A nanobody against a Brevundimonas toxin

The starting design is a nanobody whose CDR2 and CDR3 loops rest on a mostly helical surface of a Brevundimonas toxin. Nothing here is measured in a lab: every structure and outcome is a computed prediction.

Target sequence: MSGYRLSKEASEDLVAIYIQGHDQFGPRQADRYQDELDALFRRLAASPGMARLRLEYDPPIRVFAFKAHVIVYDQEHDGVLIQRVRHGHEDWQGATGDERSEP

Starting nanobody: EVQLLESGGGEVQPGGSLRLSCAASGFTINQVSMSWYRQAPGKQREWVSVIRLLDRTEYAESVKGRFTISRDNAKNTLYLQMSSLRAEDTAVYYCAKGNPFVRSVDESYFDYWGQGTLVTVKP

Here is the predicted structure of the unmutated complex.
Amino acid sequence: MSGYRLSKEASEDLVAIYIQGHDQFGPRQADRYQDELDALFRRLAASPGMARLRLEYDPPIRVFAFKAHVIVYDQEHDGVLIQRVRHGHEDWQGATGDERSEP
Amino acid sequence: EVQLLESGGGEVQPGGSLRLSCAASGFTINQVSMSWYRQAPGKQREWVSVIRLLDRTEYAESVKGRFTISRDNAKNTLYLQMSSLRAEDTAVYYCAKGNPFVRSVDESYFDYWGQGTLVTVKP
């Protein structure tokens, strides 16, 4: 239905993001950010190639920056699998095995 | 493997109380949204209540003040405490597991469902 799936690790990342946002900014802002991430993941599922496949990583991944976070995902046959959602200052390559690209 | 098993249904007089349980396995109950739905004979399934991250709860108007959703994280079990029961509460009650984004009534966010437990409120 949603066109995307969450890995266990991505689900845990999203829980941590919600709790931090709720504590720092209150429930309305935390809910709003959840809505924005859900909308983004649906857009990625509709157009998985929005972020290029990064062959410099092993295994290859797709990485999309959104506000303070980096979305690590893979294309699936009918959508995407969200692997991780990491803060831009976090070492997200531990979950994917490679370093984060930076502009 | 995700599994949900409801229990605690039965027959009760109007004004009575019941507590439903939903034992969960294959995931941690406080890391997702969990919901109760019900389906009366000959009717469509309807949302009853949801418990979200940080134990934030919401209720259908028809049950506010009478039903309480809760969970016991140590037992990985969801509860629905029902009080002031009425004949119109007669239904099969289902628990459902969602993802962290689920906020209330959208069934499409609930990917696992129990088999249901019957509650009968005598006329």
């Amino acid at each position: 239905m949603s066109g995307y799936r969450l890995s266990k690790e991505a689900s845990e990342d999203l829980v941590a993001i919600y709790i931090q946002g709720h504590d720092q900014f209150g429930p309305r802002q935390a809910d709003r950010y959840q809505d924005e991430l859900d909308a983004l993941f649906r857009r990625l599922a509709a157009s998985p190639g929005m972020a290029r496949l990064r062959l410099e990583y092993d295994p290859p991944i797709r990485v999309f920056a959104f506000k303070a976070h980096v979305i690590v995902y893979d294309q699936e046959h009918d959508g995407v699998l969200i692997q991780r959602v990491r803060h831009g200052h976090e070492d997200w390559q531990g979950a994917t095995g490679d370093e984060r690209s930076e502009p | 493997e995700v599994q949900l098993l409801e229990s605690g249904g039965g027959e009760v007089q109007p004004g009575g109380s019941l507590r439903l349980s939903c034992a969960a396995s294959g995931f941690t109950i406080n890391q997702v949204s969990m919901s109760w739905y019900r389906q009366a004979p000959g009717k469509q399934r309807e949302w009853v209540s949801v418990i979200r991250l940080l134990d934030r709860t919401e209720y259908a108007e028809s049950v506010k003040g009478r039903f309480t959703i809760s969970r016991d994280n140590a037992k990985n079990t969801l509860y629905l405490q029902m009080s002031s029961l009425r004949a119109e509460d007669t239904a099969v009650y289902y628990c459902a597991k969602g993802n962290p984004f689920v906020r209330s009534v959208d069934e499409s966010y609930f990917d696992y469902w129990g088999q249901g437990t019957l509650v009968t409120v005598k006329p």

Numbering runs sequentially along each chain, not by an antibody scheme. In CDR2, L53 and L54 lie against target V15, Y18 and H22, while R52 and R56 form salt bridges with target D31. In CDR3, P100 touches target V15 and Q34, F101 sits in a largely hydrophobic pocket, R103 pairs with target D31 and D35, and Y109 reaches target D38 and R42.

1. Is predicted binding worse or better with Y109N? Worse. The tyrosine hydrogen-bonds to target D38 and R42, which the shorter asparagine may fail to reach. The candidate has no reliable placement on the target, so its contacts are unknown.

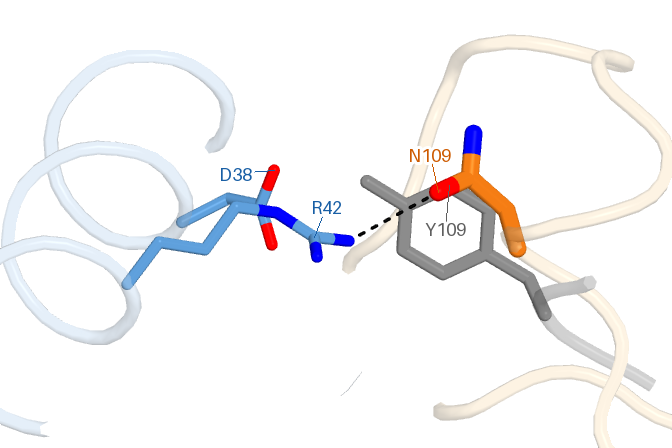
Y109N beside target D38 and R42, with the old side chain gray, the new one orange and target residues blue. Here and below, any dashes link polar atoms that lie close in one sampled model; the description keeps to bonds found in a majority of the models.

2. What's the likely effect of F101L? A large predicted gain in binding, making this the best design so far. Leucine keeps the ring's contacts with target L14, Q34, L37, D38 and F41 but gives up Y4, which now hydrogen-bonds to binder N99. The smaller hydrophobic side chain may fit more easily and let the loop settle.

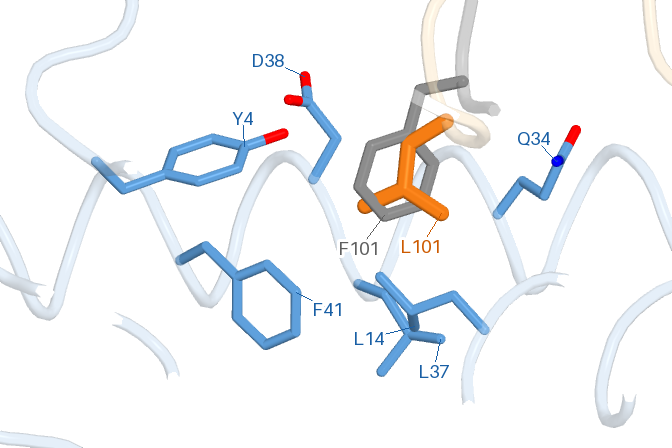
F101L among target Y4, L14, L37 and F41.

3. Does L53D come out better, worse or tied? Far worse, by prediction. Leucine covers target V15 and Y18, a nonpolar patch where burying a charge is probably costly, and no dependable complex emerges.

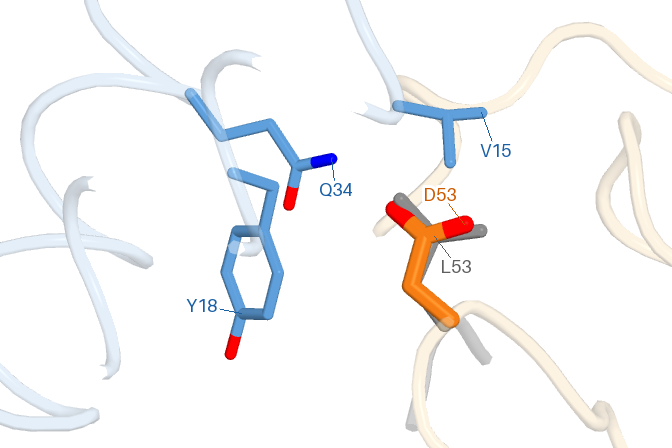
L53D near target V15, Y18 and Q34.

4. Is modelled binding worse or better with S33A+R56E+D106E? Better, and all three swaps carry forward. Binder E56 keeps the hydrogen bond to target Y18 but puts a negative charge near target D31, whose salt bridges to binder positions 52 and 56 both disappear. Positions 33 and 106 make no lasting contact before or after. These contacts don't explain the gain, and no single swap can take the credit.

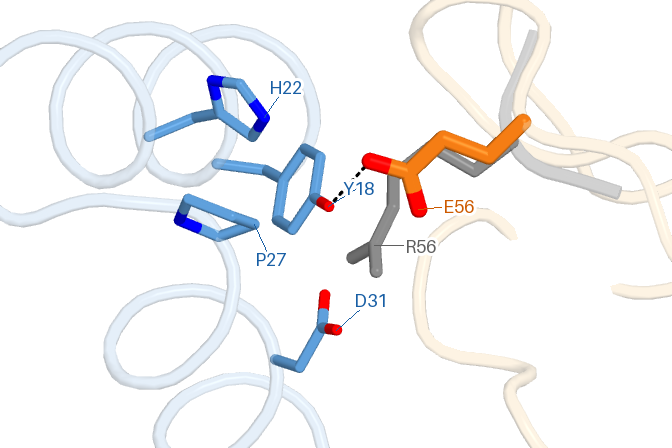
R56E near target Y18, H22 and D31.

5. What is R103L likely to do? Cause a large predicted loss in binding. In the best design so far, arginine lies along target D31, Q34 and D35. Leucine touches only D31 and seems ill suited to this acidic, polar stretch, even though binder E56 gains a hydrogen bond to target H22.

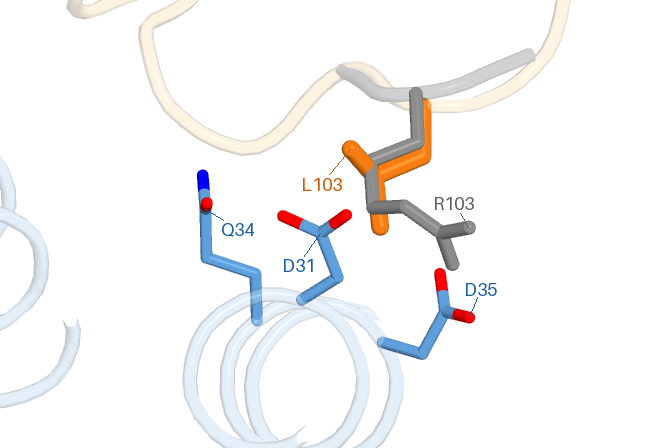
R103L beside target D31, Q34 and D35.

6. Better, worse or a tie for L101I+R103I+S108N? Predicted to be far worse. The swaps alter the pocket leucine, the arginine on the acidic stretch and a serine touching target M1. The candidate cannot be placed with confidence, and the swaps' separate effects are unknown.

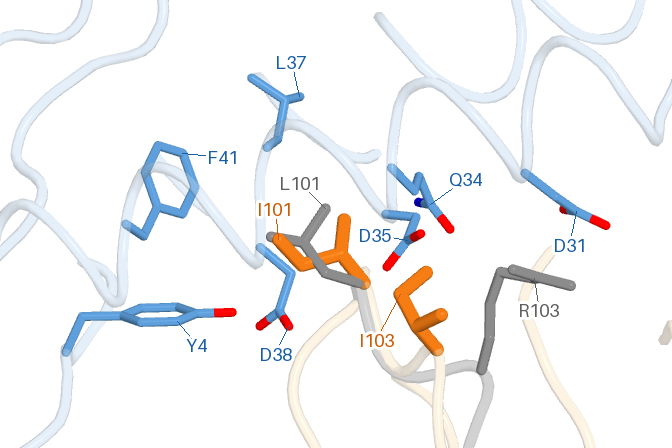
L101I+R103I with target D31, D35, L37 and F41.

7. Is binding expected to be worse or better with P100I? Much worse. Isoleucine keeps target V15 and the backbone hydrogen bond to target Q34 while trading S11 for L14, and binder R103 loses its packing against Q34. Proline's rigid ring may hold the loop in a useful shape.

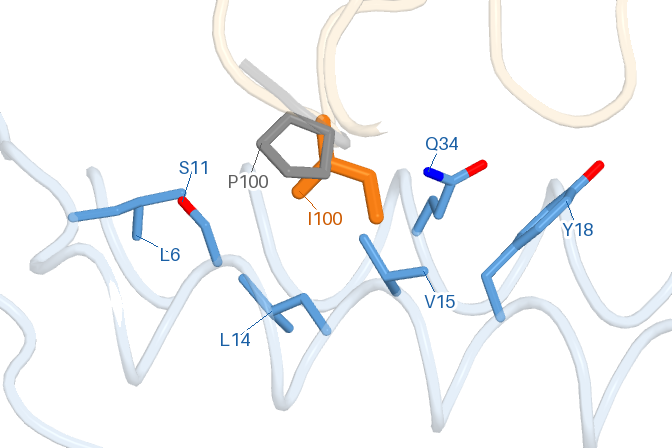
P100I near target S11, L14, V15 and Q34.

8. What's the likely effect of R103Y? A large predicted loss, with no trustworthy binding position. A bulky, neutral ring probably cannot follow target D31, Q34 and D35 as the flexible, positive arginine does.

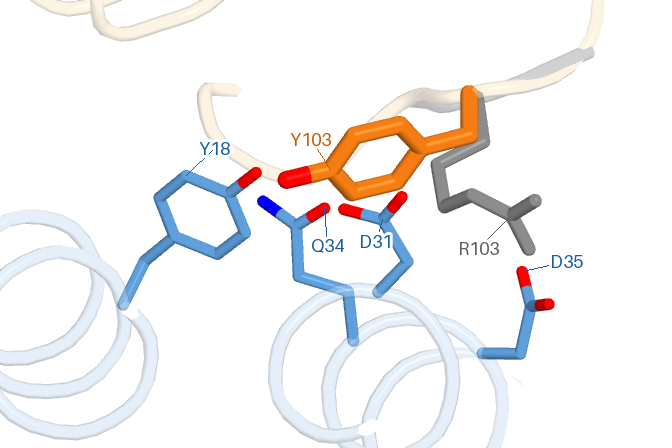
R103Y laid onto the earlier design's pose, beside target D31, Q34 and D35.

9. Does V102T rate as better, worse or tied? Better in the prediction, and it becomes the best design so far. Neither residue steadily touches the target, so direct contacts don't explain the gain. Threonine is similar in shape but more polar, which may suit a position outside the interface.

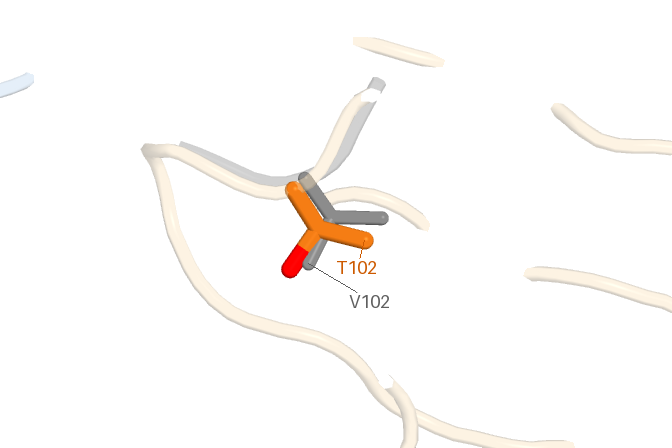
V102T, with no target residue close enough to draw.

10. Is computed binding worse or better with L101N? Far worse. Asparagine hydrogen-bonds to target Y4 and still touches L14 and Q34, but loses L37, D38 and F41. Binder P100 and R103 also lose their hydrogen bonds to target Q34, and P100 leaves target L6. One new polar bond apparently cannot replace a well-filled pocket.

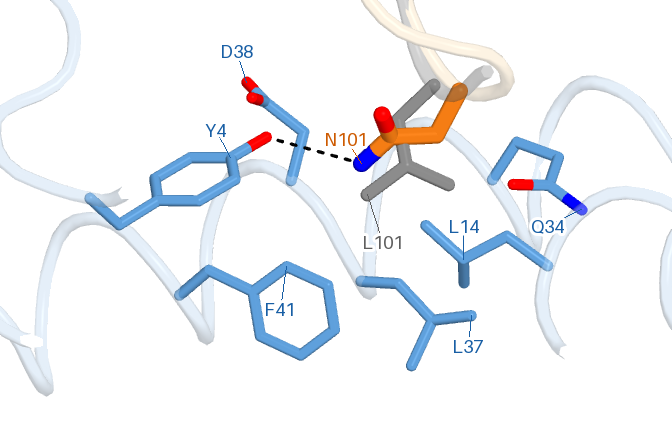
L101N among target Y4, L14, Q34 and F41.

11. What should L101H do to binding? Weaken it greatly, the prediction says, leaving no convincing complex. Histidine's flat, polar ring is probably a poor substitute for leucine against target L14, L37 and F41.

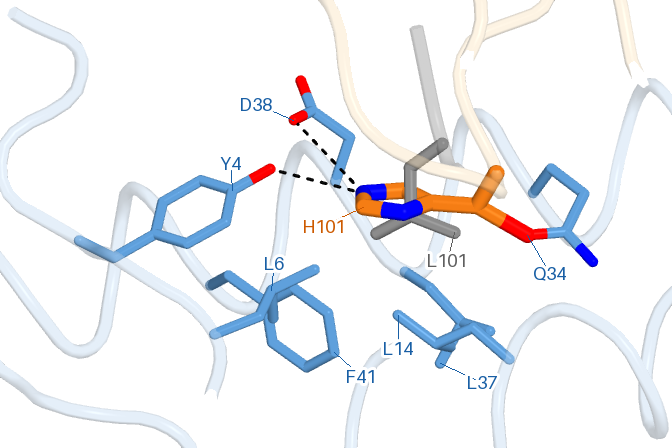
L101H among target Y4, L14, L37 and F41.

12. Is L53Q+L101S+Y109E better, worse or a tie? Far worse as modelled, with an uncertain placement. Two leucines on nonpolar surfaces turn polar, and the tyrosine now resting on target R42 becomes an acid. Lost hydrophobic packing is a plausible cause, though no swap is isolated.

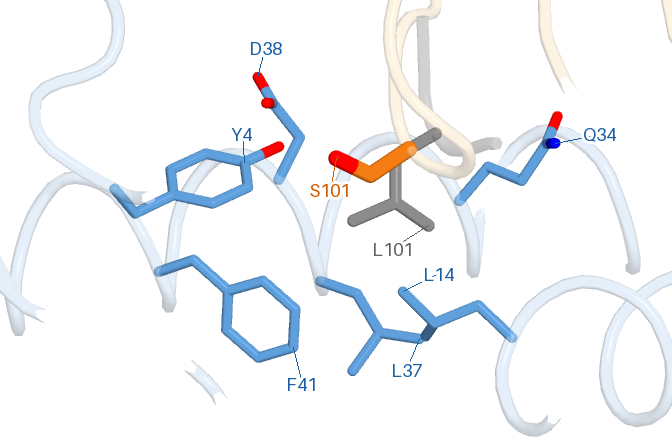
L101S laid onto the earlier design's pose, among target L14, L37 and F41.

13. Is predicted binding worse or better with L101F? Much worse. Phenylalanine occupies this pocket in the starting design, yet restoring it here gives no reliable placement. Leucine wins in both directions, suggesting that size and shape matter along with hydrophobicity.

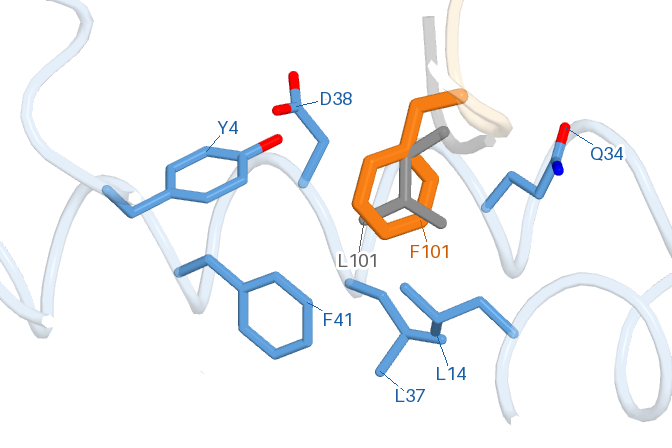
L101F among target Y4, L14, L37 and F41.

14. What's the likely effect of L54F+E56D+Y109K? A large predicted loss in binding. Binder F54 adds target I19 to the Y18 and H22 contacts, and D56 sheds the close approach to target D31, making no stable contact. Binder K109 still touches target R42 but sets two positive charges together. That repulsion may contribute, although the swaps cannot be separated.

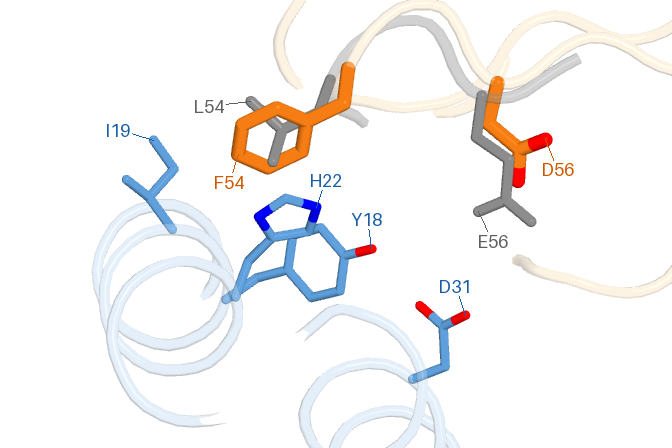
L54F+E56D near target Y18, I19, H22 and D31.

15. Better, worse or tied with E56R+P100I+T102V? Far worse, as computed. Binder R56 regains its hydrogen bond to target Y18 and salt bridge to D31, while V102 stays out of contact. I100 trades target L6 and S11 for L14, and binder R103 gains a salt bridge to target D35 but loses Q34. P100I is costly alone and may be here too; the extra salt bridges do not rescue the candidate.

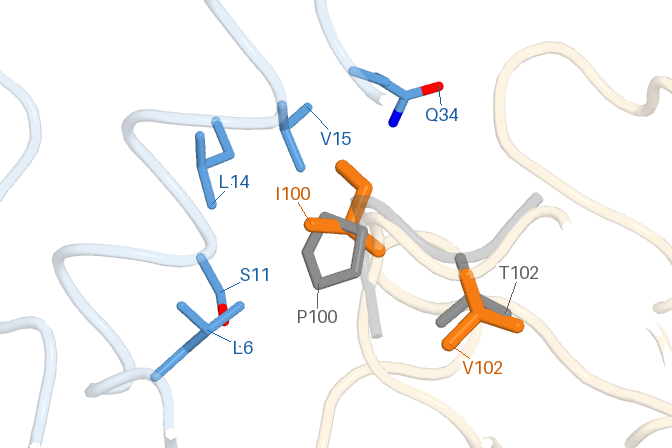
P100I+T102V near target L6, S11, L14 and Q34.

16. Is modelled binding worse or better with N99L? Far worse, with no dependable position on the target. Asparagine hydrogen-bonds to target Y4 and rests against L6. Leucine is similar in size but its side chain cannot make that bond, which suggests the amide matters.

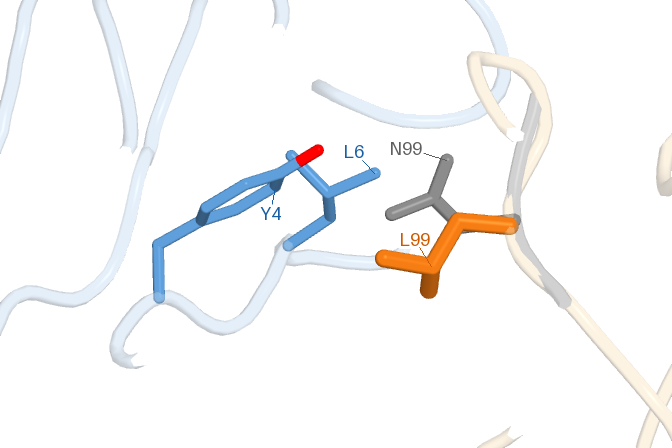
N99L beside target Y4 and L6.

17. What is P100I+L101F+R103S likely to do? Bring a large predicted loss, leaving the complex uncertain. The first two swaps each hurt alone, and serine is probably too short to replace arginine, which now has a salt bridge to target D31 and a hydrogen bond to Q34.

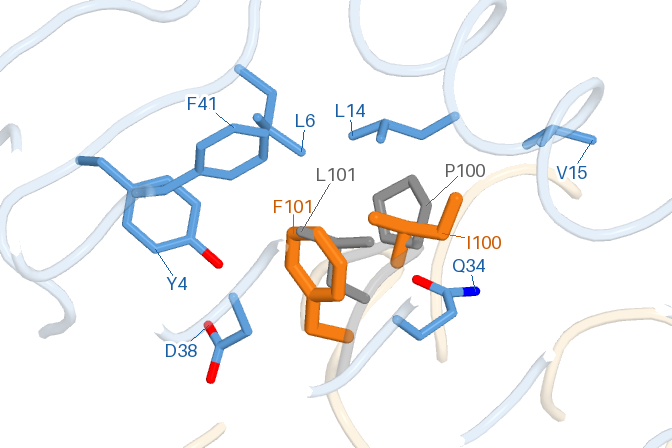
P100I+L101F near target Y4, L14, V15 and F41.

18. Does R103Q come out better, worse or tied? Worse, by prediction. Glutamine keeps the contacts with target D31 and Q34, including the Q34 hydrogen bond, and adds D35, while binder E56 gains a hydrogen bond to target Y18. The D31 salt bridge is gone, so a long polar side chain seems to do only part of arginine's job.

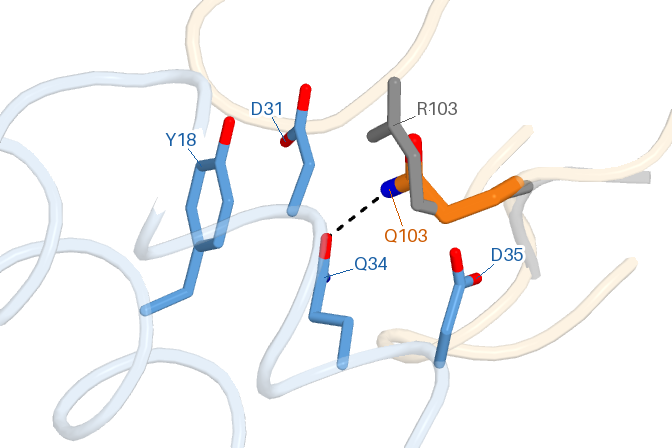
R103Q beside target D31, Q34 and D35.

The best design overall is candidate 9, carrying S33A+R56E+F101L+V102T+D106E. Its interface is confidently modelled, and it is predicted to bind far better than the start.

Final nanobody: EVQLLESGGGEVQPGGSLRLSCAASGFTINQVAMSWYRQAPGKQREWVSVIRLLDETEYAESVKGRFTISRDNAKNTLYLQMSSLRAEDTAVYYCAKGNPLTRSVEESYFDYWGQGTLVTVKP

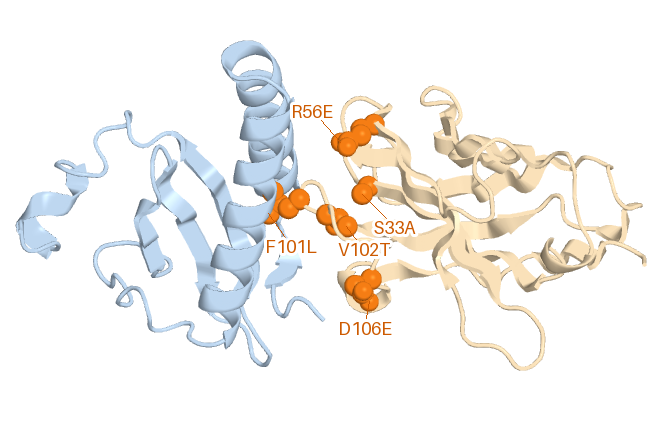
The final complex, with the target pale blue, the binder pale orange and side chains that differ from the start as orange spheres.

The predictions favor an interface built on CDR3. They prefer leucine at binder position 101, against target L14, L37 and F41, over the aromatic or polar residues tried. Around it they favor asparagine at 99 to bond with target Y4, proline at 100 against target L6, S11 and V15, and arginine at 103 to engage target D31 and Q34. Binder L53 on target V15 and Y18, and binder Y109 on target R42, support this core. Threonine beats valine at 102 without direct contact, while A33, E56 and E106 are supported only as a group. The predictions argue against an acid at 53, a neutral residue at 103, replacing P100 or Y109, and assuming that more salt bridges make a better design.